Shaping a nanobody against a bacterial heavy metal-binding domain

The surface this nanobody covers is one face of a helix and the strand edge beside it, with oily side chains between them and charged residues at the rim. It belongs to a bacterial heavy metal-binding domain-containing protein.

Target sequence: MTSNSLLDREIIGALGNVTGISATAASTDKGFRKAEQEALADIMRQGIQMGANAIVDLKMTTGSYEQQGSQWMVSKVVYYGTAVKV

Starting nanobody: QVQLVESGGGLVQAGGSLRLSCAASGRTFSRLTLAWFRQAPGKEREFVAAVNPNGVPVYADSVKGRFTISRDNAKNTVFLQMNSLKPEDTAVYYCAAIKVYLNPNVILLDFYWGQGTQVTVSS

The two are predicted to dock like this:
Amino acid sequence: MTSNSLLDREIIGALGNVTGISATAASTDKGFRKAEQEALADIMRQGIQMGANAIVDLKMTTGSYEQQGSQWMVSKVVYYGTAVKV
Amino acid sequence: QVQLVESGGGLVQAGGSLRLSCAASGRTFSRLTLAWFRQAPGKEREFVAAVNPNGVPVYADSVKGRFTISRDNAKNTVFLQMNSLKPEDTAVYYCAAIKVYLNPNVILLDFYWGQGTQVTVSS
Repeated sequence: MTSNSLLDREIIGALGNVTGISATAASTDKGFRKAEQEALADIMRQGIQMGANAIVDLKMTTGSYEQQGSQWMVSKVVYYGTAVKV
Repeated sequence: QVQLVESGGGLVQAGGSLRLSCAASGRTFSRLTLAWFRQAPGKEREFVAAVNPNGVPVYADSVKGRFTISRDNAKNTVFLQMNSLKPEDTAVYYCAAIKVYLNPNVILLDFYWGQGTQVTVSS
């Protein structure tokens, strides 16, 4: 029955979708780690500003984006999920 | 249990500066996300700034460029440097420690709150 892994807590309210995106490009191992932390902090900020104390269905991905004024592609880390109250 | 004590609040003229401090108990301080919130009379408590264990800060749009959050893990202290203060910044400022539980699908945030310090910005 339960696929919920919120430490035995139940969702009281769903507040909406949230996304966190890194400022740093994820082009190296060290850059990726920094970008991951930036995206994680960003999604937490978005959730906190909505009044959430949890983000569920959390996923991480990367995307390739054209560097402005450049032919080179850059990767950024993206977290996304649903902000909720538990 | 985390215990948080704020200091540094007071009365200041618009355009002025204040530095808030928050002392936290416990050896686990370095593993917590630390944050400042504020609450003006008749308004809901609102987010101001946070800094994660790796030192990455985030700010509410209303304070970007004016406020700086920092942490000193050796002293178990988080700071909020507030510059270019406006009357709209008047509020009780609360320190928060956030214990973050992360697994592949979930972020869970457990909040621990200080008792608050009053900041009043006069015109």

Every structure and binding outcome here is a computational estimate, and none has been measured. Numbering runs sequentially along each chain, rather than by an antibody scheme.

At the start, the binder's CDR3 loop makes backbone hydrogen bonds along the strand edge: N105 to target D57 and L58, I107 to target I55, and L109 to target N53. CDR2 and the framework meet the helix. Each round mutates the baseline, meaning the best design so far, and is compared with it.

Round 1. Q: Does the V56R/V58W/V106P variant hold the target as well as before? A: Yes, about as well, by prediction, and the baseline stays. In CDR2, W58 spans target R45 and I48, while R56 brings its positive charge against target R45. CDR3's P106 meets target V56, but the pose shifts and binder N105 loses its backbone-to-backbone bonds. Gains and losses may cancel.

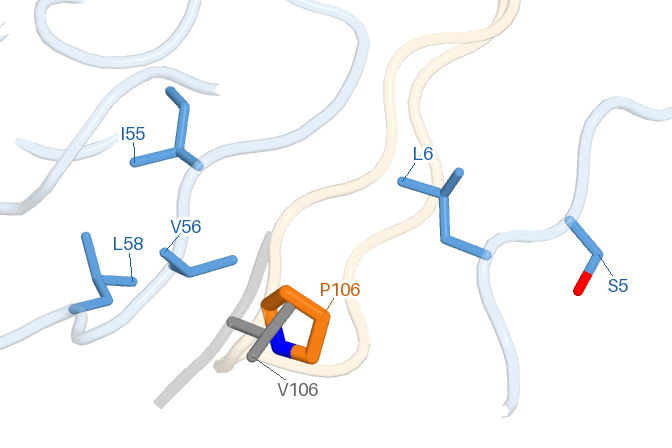
V106P near target I55, V56 and L58, with the old side chain gray, the new one orange and target residues blue. Each close-up shows one of several predicted models, with close polar atoms joined by dashes; the text counts only contacts that most of the models share.

Round 2. Q: Would N52D/N103G/L108V/L109V make the binder better? A: Probably not; it looks worse. Binder positions 52 and 103 give up only glancing contacts. In CDR3, V108 hardly reaches target R9, and V109 keeps its backbone bond but loses target I48. Valine may be too short here.

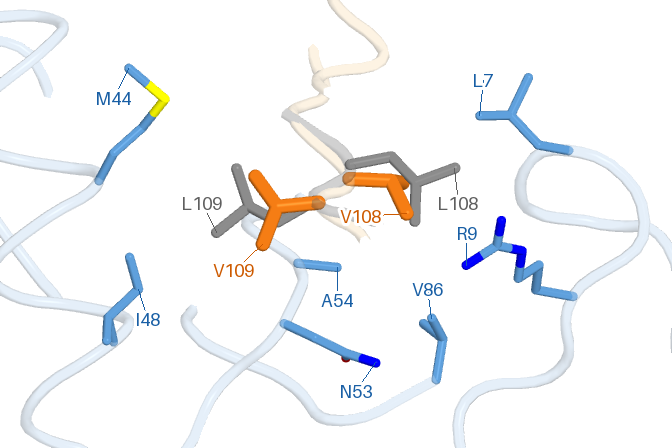
L108V/L109V with target R9, I48 and N53.

Round 3. Q: Suppose we introduce N52E/I98E/N105K. What happens to binding? A: Predicted binding falls sharply, leaving no reliable pose to inspect. Binder N52 and I98 lay at the helix's fringe, and N105 bonded to the target backbone. A charge beside oily target I48 could be costly, though I98E is not tested alone.

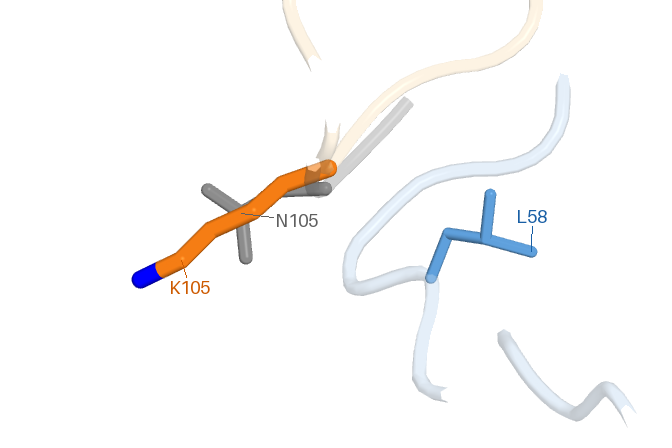
N105K with target L58.

Round 4. Q: Does N52G/V56T/Y59R/I107F hold on as well as the baseline? A: No, its modelled hold is far weaker. The three new CDR2 residues make no lasting contact. In CDR3, F107 keeps its backbone bond but trades target L40 and L58 for I43, and binder V100 leaves target M44. The ring may fit this hydrophobic patch less well than isoleucine.

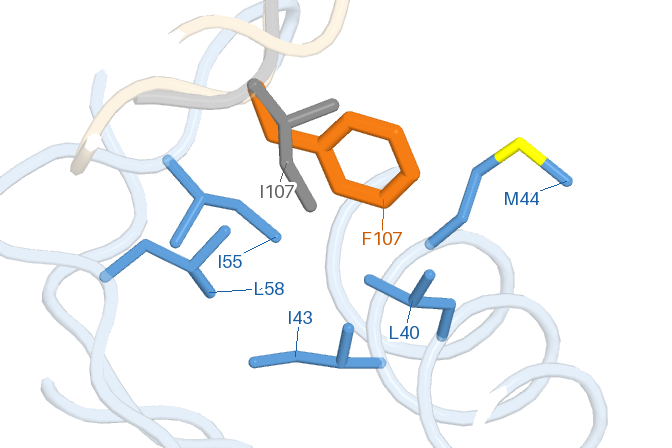
I107F with target L40, I43, M44, I55 and L58.

Round 5. Q: Would N54R/L102F/L108P improve the binder? A: Probably not; it looks far worse, and its placement is uncertain. Binder N54 had hydrogen-bonded to target Q37, L102 grazed target L40, and L108 leaned on target R9. Proline between two backbone-bonded residues could distort the strand pairing.

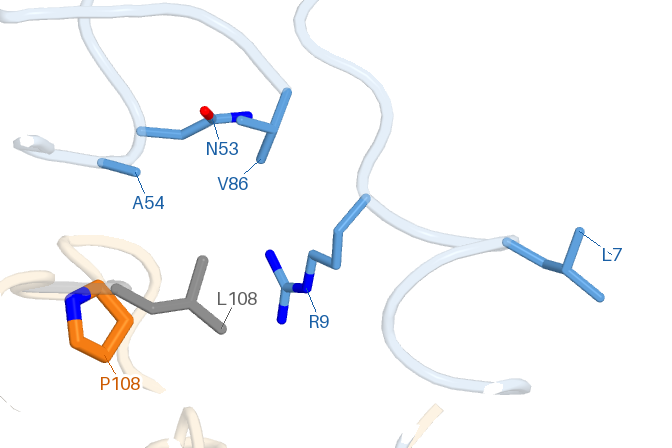
L108P with target R9, N53 and A54.

Round 6. Q: What happens to binding with V58I/V100A/P104L? A: Predicted binding stays about level, so the baseline stands. CDR2's larger I58 reaches target Q49 as well as R45. In CDR3, A100 nearly loses target M44, and L104 has no stable partner. One contact perhaps pays for the other.

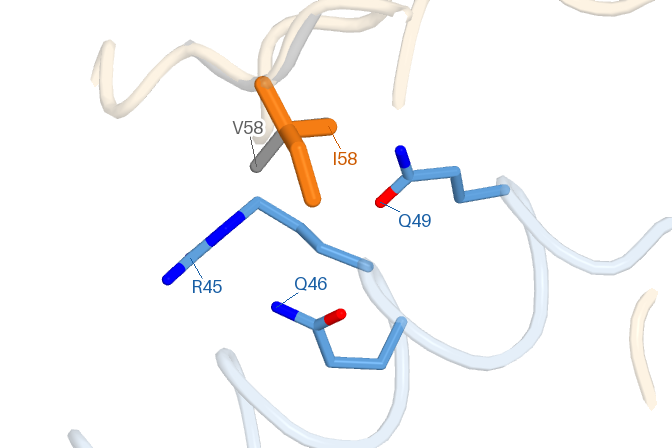
V58I with target R45 and Q49, the old binder overlaid on the new pose.

Round 7. Q: Does Y101H/N103R/L108P keep the same grip? A: No, the predicted grip is much weaker, with no trustworthy pose. Binder Y101 and N103 had little or no contact, whereas L108 rested against target R9. Proline again falls under suspicion, though again it has company.

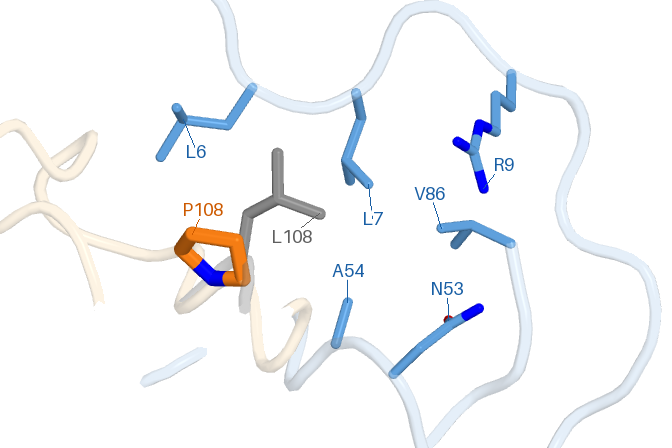
L108P with target L6, R9 and V86.

Round 8. Q: Would Y59R/I98L/L109F give a better binder? A: Probably not; it looks worse. CDR3's L98 settles against target I48, and F109 adds target M44, A54 and I55, so the contacts do not explain the decline. Possibly CDR2's R59 is unwelcome near positive target R45.

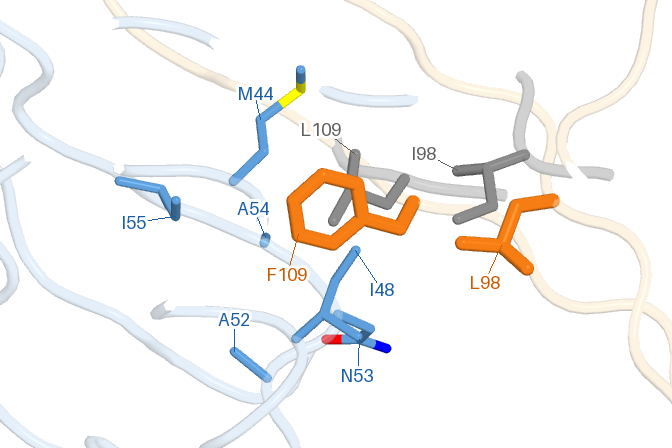
L109F and I98L with target M44, I48 and I55.

Round 9. Q: If we introduce V56F/V58D/I98V/I107W, how does binding respond? A: Computed binding drops steeply, and no dependable pose emerges. Binder V58 had lain against target R45, and I107 among target L40, M44, I55 and L58. Tryptophan may crowd that patch, but it is one of four mutations.

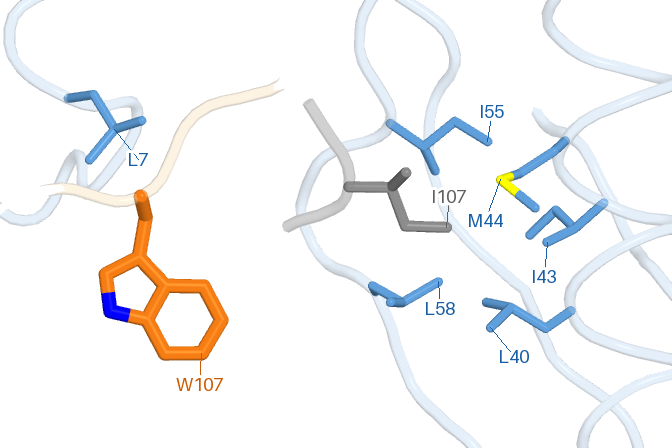
I107W, overlaid on the earlier pose, with target L40, M44, I55 and L58.

Round 10. Q: Does I98N/N105S/L109V hold the target equally well? A: No, far less well, by prediction, and its pose is unresolved. Binder N105 and L109 supplied backbone bonds, and both I98 and L109 bordered target I48. Removing hydrophobic bulk around that isoleucine is a plausible cause.

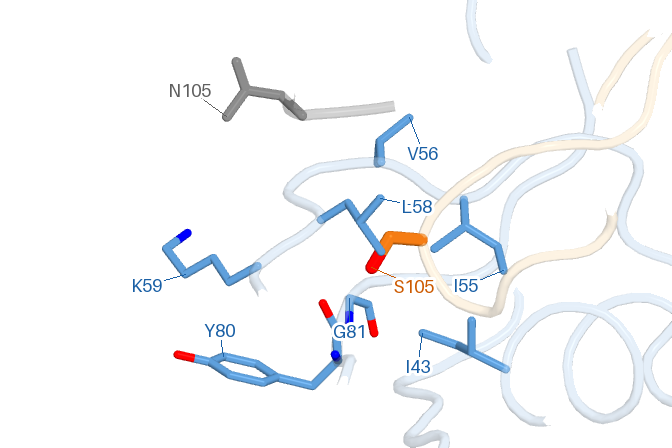
N105S, placed on the earlier pose, with target V56, L58 and K59.

Round 11. Q: Would V56L/V100L/Y101L make the binder better? A: Probably, yes, and it becomes the baseline. CDR2's L56 reaches target Q37 and E38, where valine had no lasting contact. CDR3's L100 stays on target M44, while L101 remains unengaged. Target M44 also gains binder T33 and L109 but loses I107. Broader coverage of the helix may be what helps.

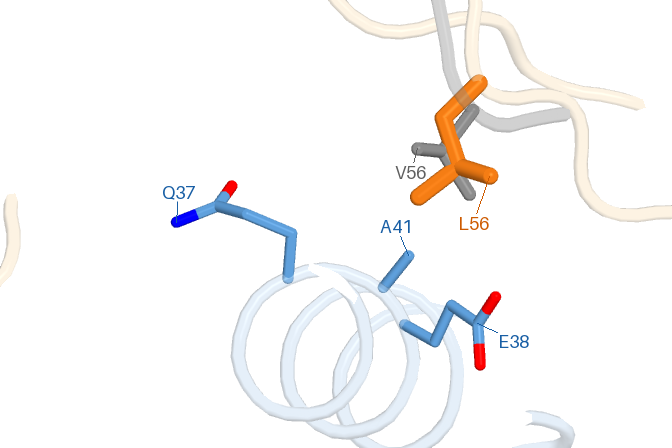
V56L with target Q37, E38 and A41.

Round 12. Q: Suppose we add Y59D/N103T/L109G. What happens to binding? A: It is predicted to decrease. Binder D59 and T103 only skim the target. G109 retains its backbone bond but has no side chain to cover target M44, I48 and N53, suggesting that this position contributes more than a hydrogen bond.

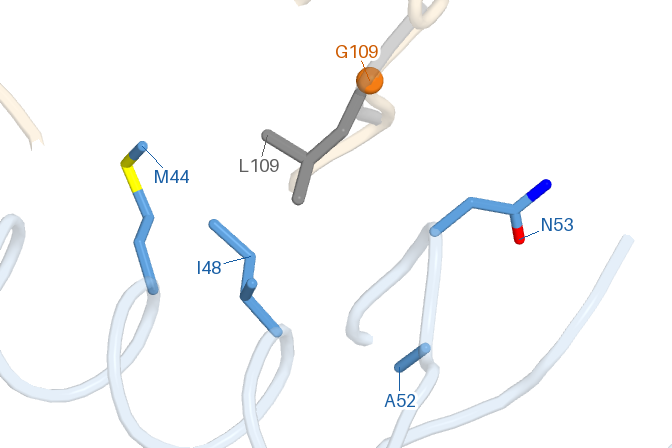
L109G with target M44, I48 and N53.

Round 13. Q: Does L56I/V58S/N105R/L108I hold on as well as before? A: No, its expected hold is weaker. Binder S58 still meets target R45, and R105 keeps its backbone bonds. However, binder I56 lets go of target Q37 and E38, I108 leaves target R9, and D110 loses its salt bridge to that arginine. Losses at both rims probably add up.

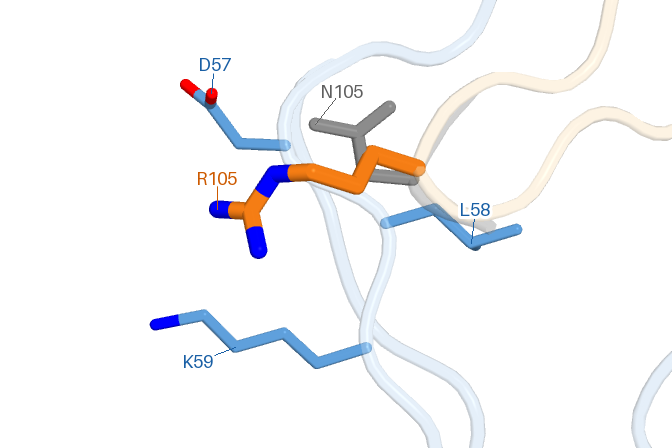
N105R with target D57, L58 and K59.

Round 14. Q: Would T33S/Y59E/P104V be an improvement? A: Probably not; it looks far worse. CDR1's S33 retreats from target M44, CDR2's E59 only brushes target R45, and CDR3's V104 loses a faint contact with target L58. These small shifts hardly explain the drop; proline may have been bracing the loop, although round 6 replaces it without a net loss.

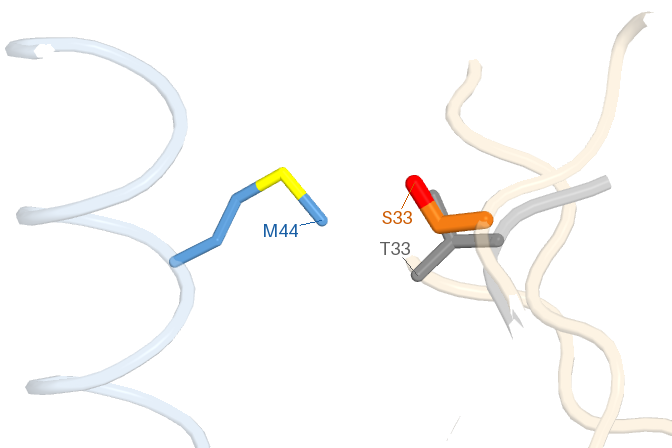
T33S with target M44.

Round 15. Q: What does L56S/V106I/L109E do to binding? A: Predicted binding decreases greatly, with no credible pose. Binder L56 had covered target Q37 and E38, V106 skirted the strand, and L109 lay on target M44 and I48. Glutamate probably suits that last, oily site poorly.

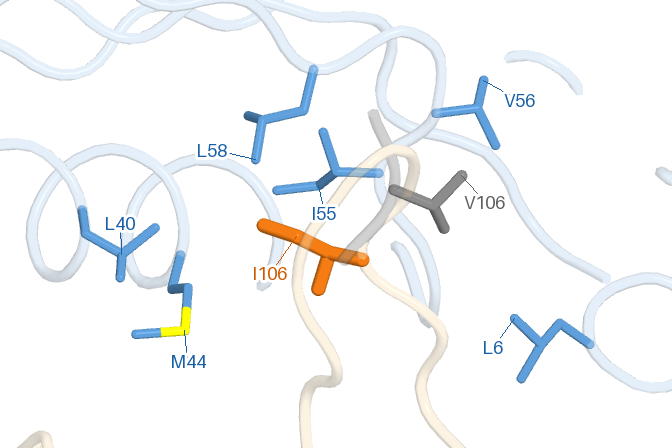
V106I with target L6, I55, V56 and L58.

Round 16. Q: Does N103T/N105S/L109M hold the target as well as the baseline? A: Yes, and even better, by prediction, so all three mutations carry forward. Binder T103 sits clear of the target, S105 preserves the backbone bonds, and M109 covers target I48 and N53. Binder L102 now meets target L40, and I107 regains target M44. Flexible, hydrophobic methionine may help the loop settle, but its effect is not isolated.

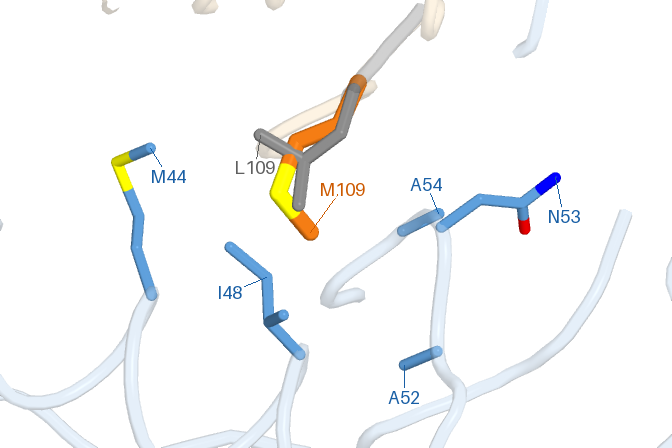
L109M with target M44, I48 and N53.

Round 17. Q: Would N54H/G55D/L56V/L100V make the binder better? A: Probably, yes, and it becomes the baseline. CDR2's H54 rests against target Q37, which asparagine had come to touch only lightly, while D55 has no stable partner. The restored valines keep the leucines' contacts, so those leucines appear dispensable. Binder L108 leaves target R9, a loss the histidine contact may outweigh.

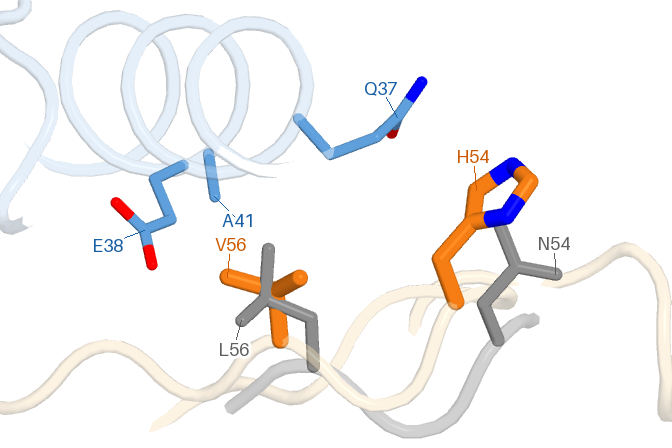
L56V and N54H with target Q37, E38 and A41.

The best design overall comes from round 17. It differs from the start by N54H/G55D/Y101L/N103T/N105S/L109M and is predicted to bind far better, with a confidently modelled interface.

Final nanobody: QVQLVESGGGLVQAGGSLRLSCAASGRTFSRLTLAWFRQAPGKEREFVAAVNPHDVPVYADSVKGRFTISRDNAKNTVFLQMNSLKPEDTAVYYCAAIKVLLTPSVILMDFYWGQGTQVTVSS

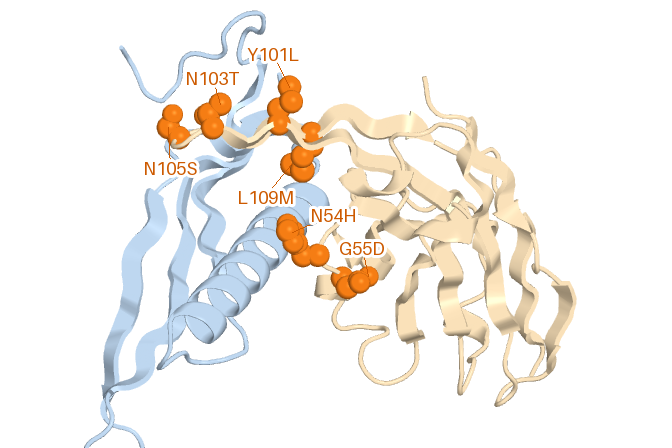
The final complex, with the target pale blue, the binder pale orange and side chains that differ from the start as orange spheres.

So what does this target want? The predictions favor a CDR3 whose backbone pairs with the strand edge through positions 105, 107 and 109. They favor isoleucine at 107 for target L40, M44, I55 and L58, leucine at 108, methionine or leucine at 109 for target I48, and aspartate at 110 opposite target R9. Serine or asparagine serves at 105. On the helix, they favor binder F37, F47 and F111 around target I48, valine or leucine at 56 and 100, and histidine at 54 against target Q37.

They disfavor proline or beta-branched residues at binder 108, aromatics at 107, small, charged or aromatic residues at 109, charges at 59 or 105, and replacing N52 or I98. Because every round combines mutations, each of these preferences remains an inference.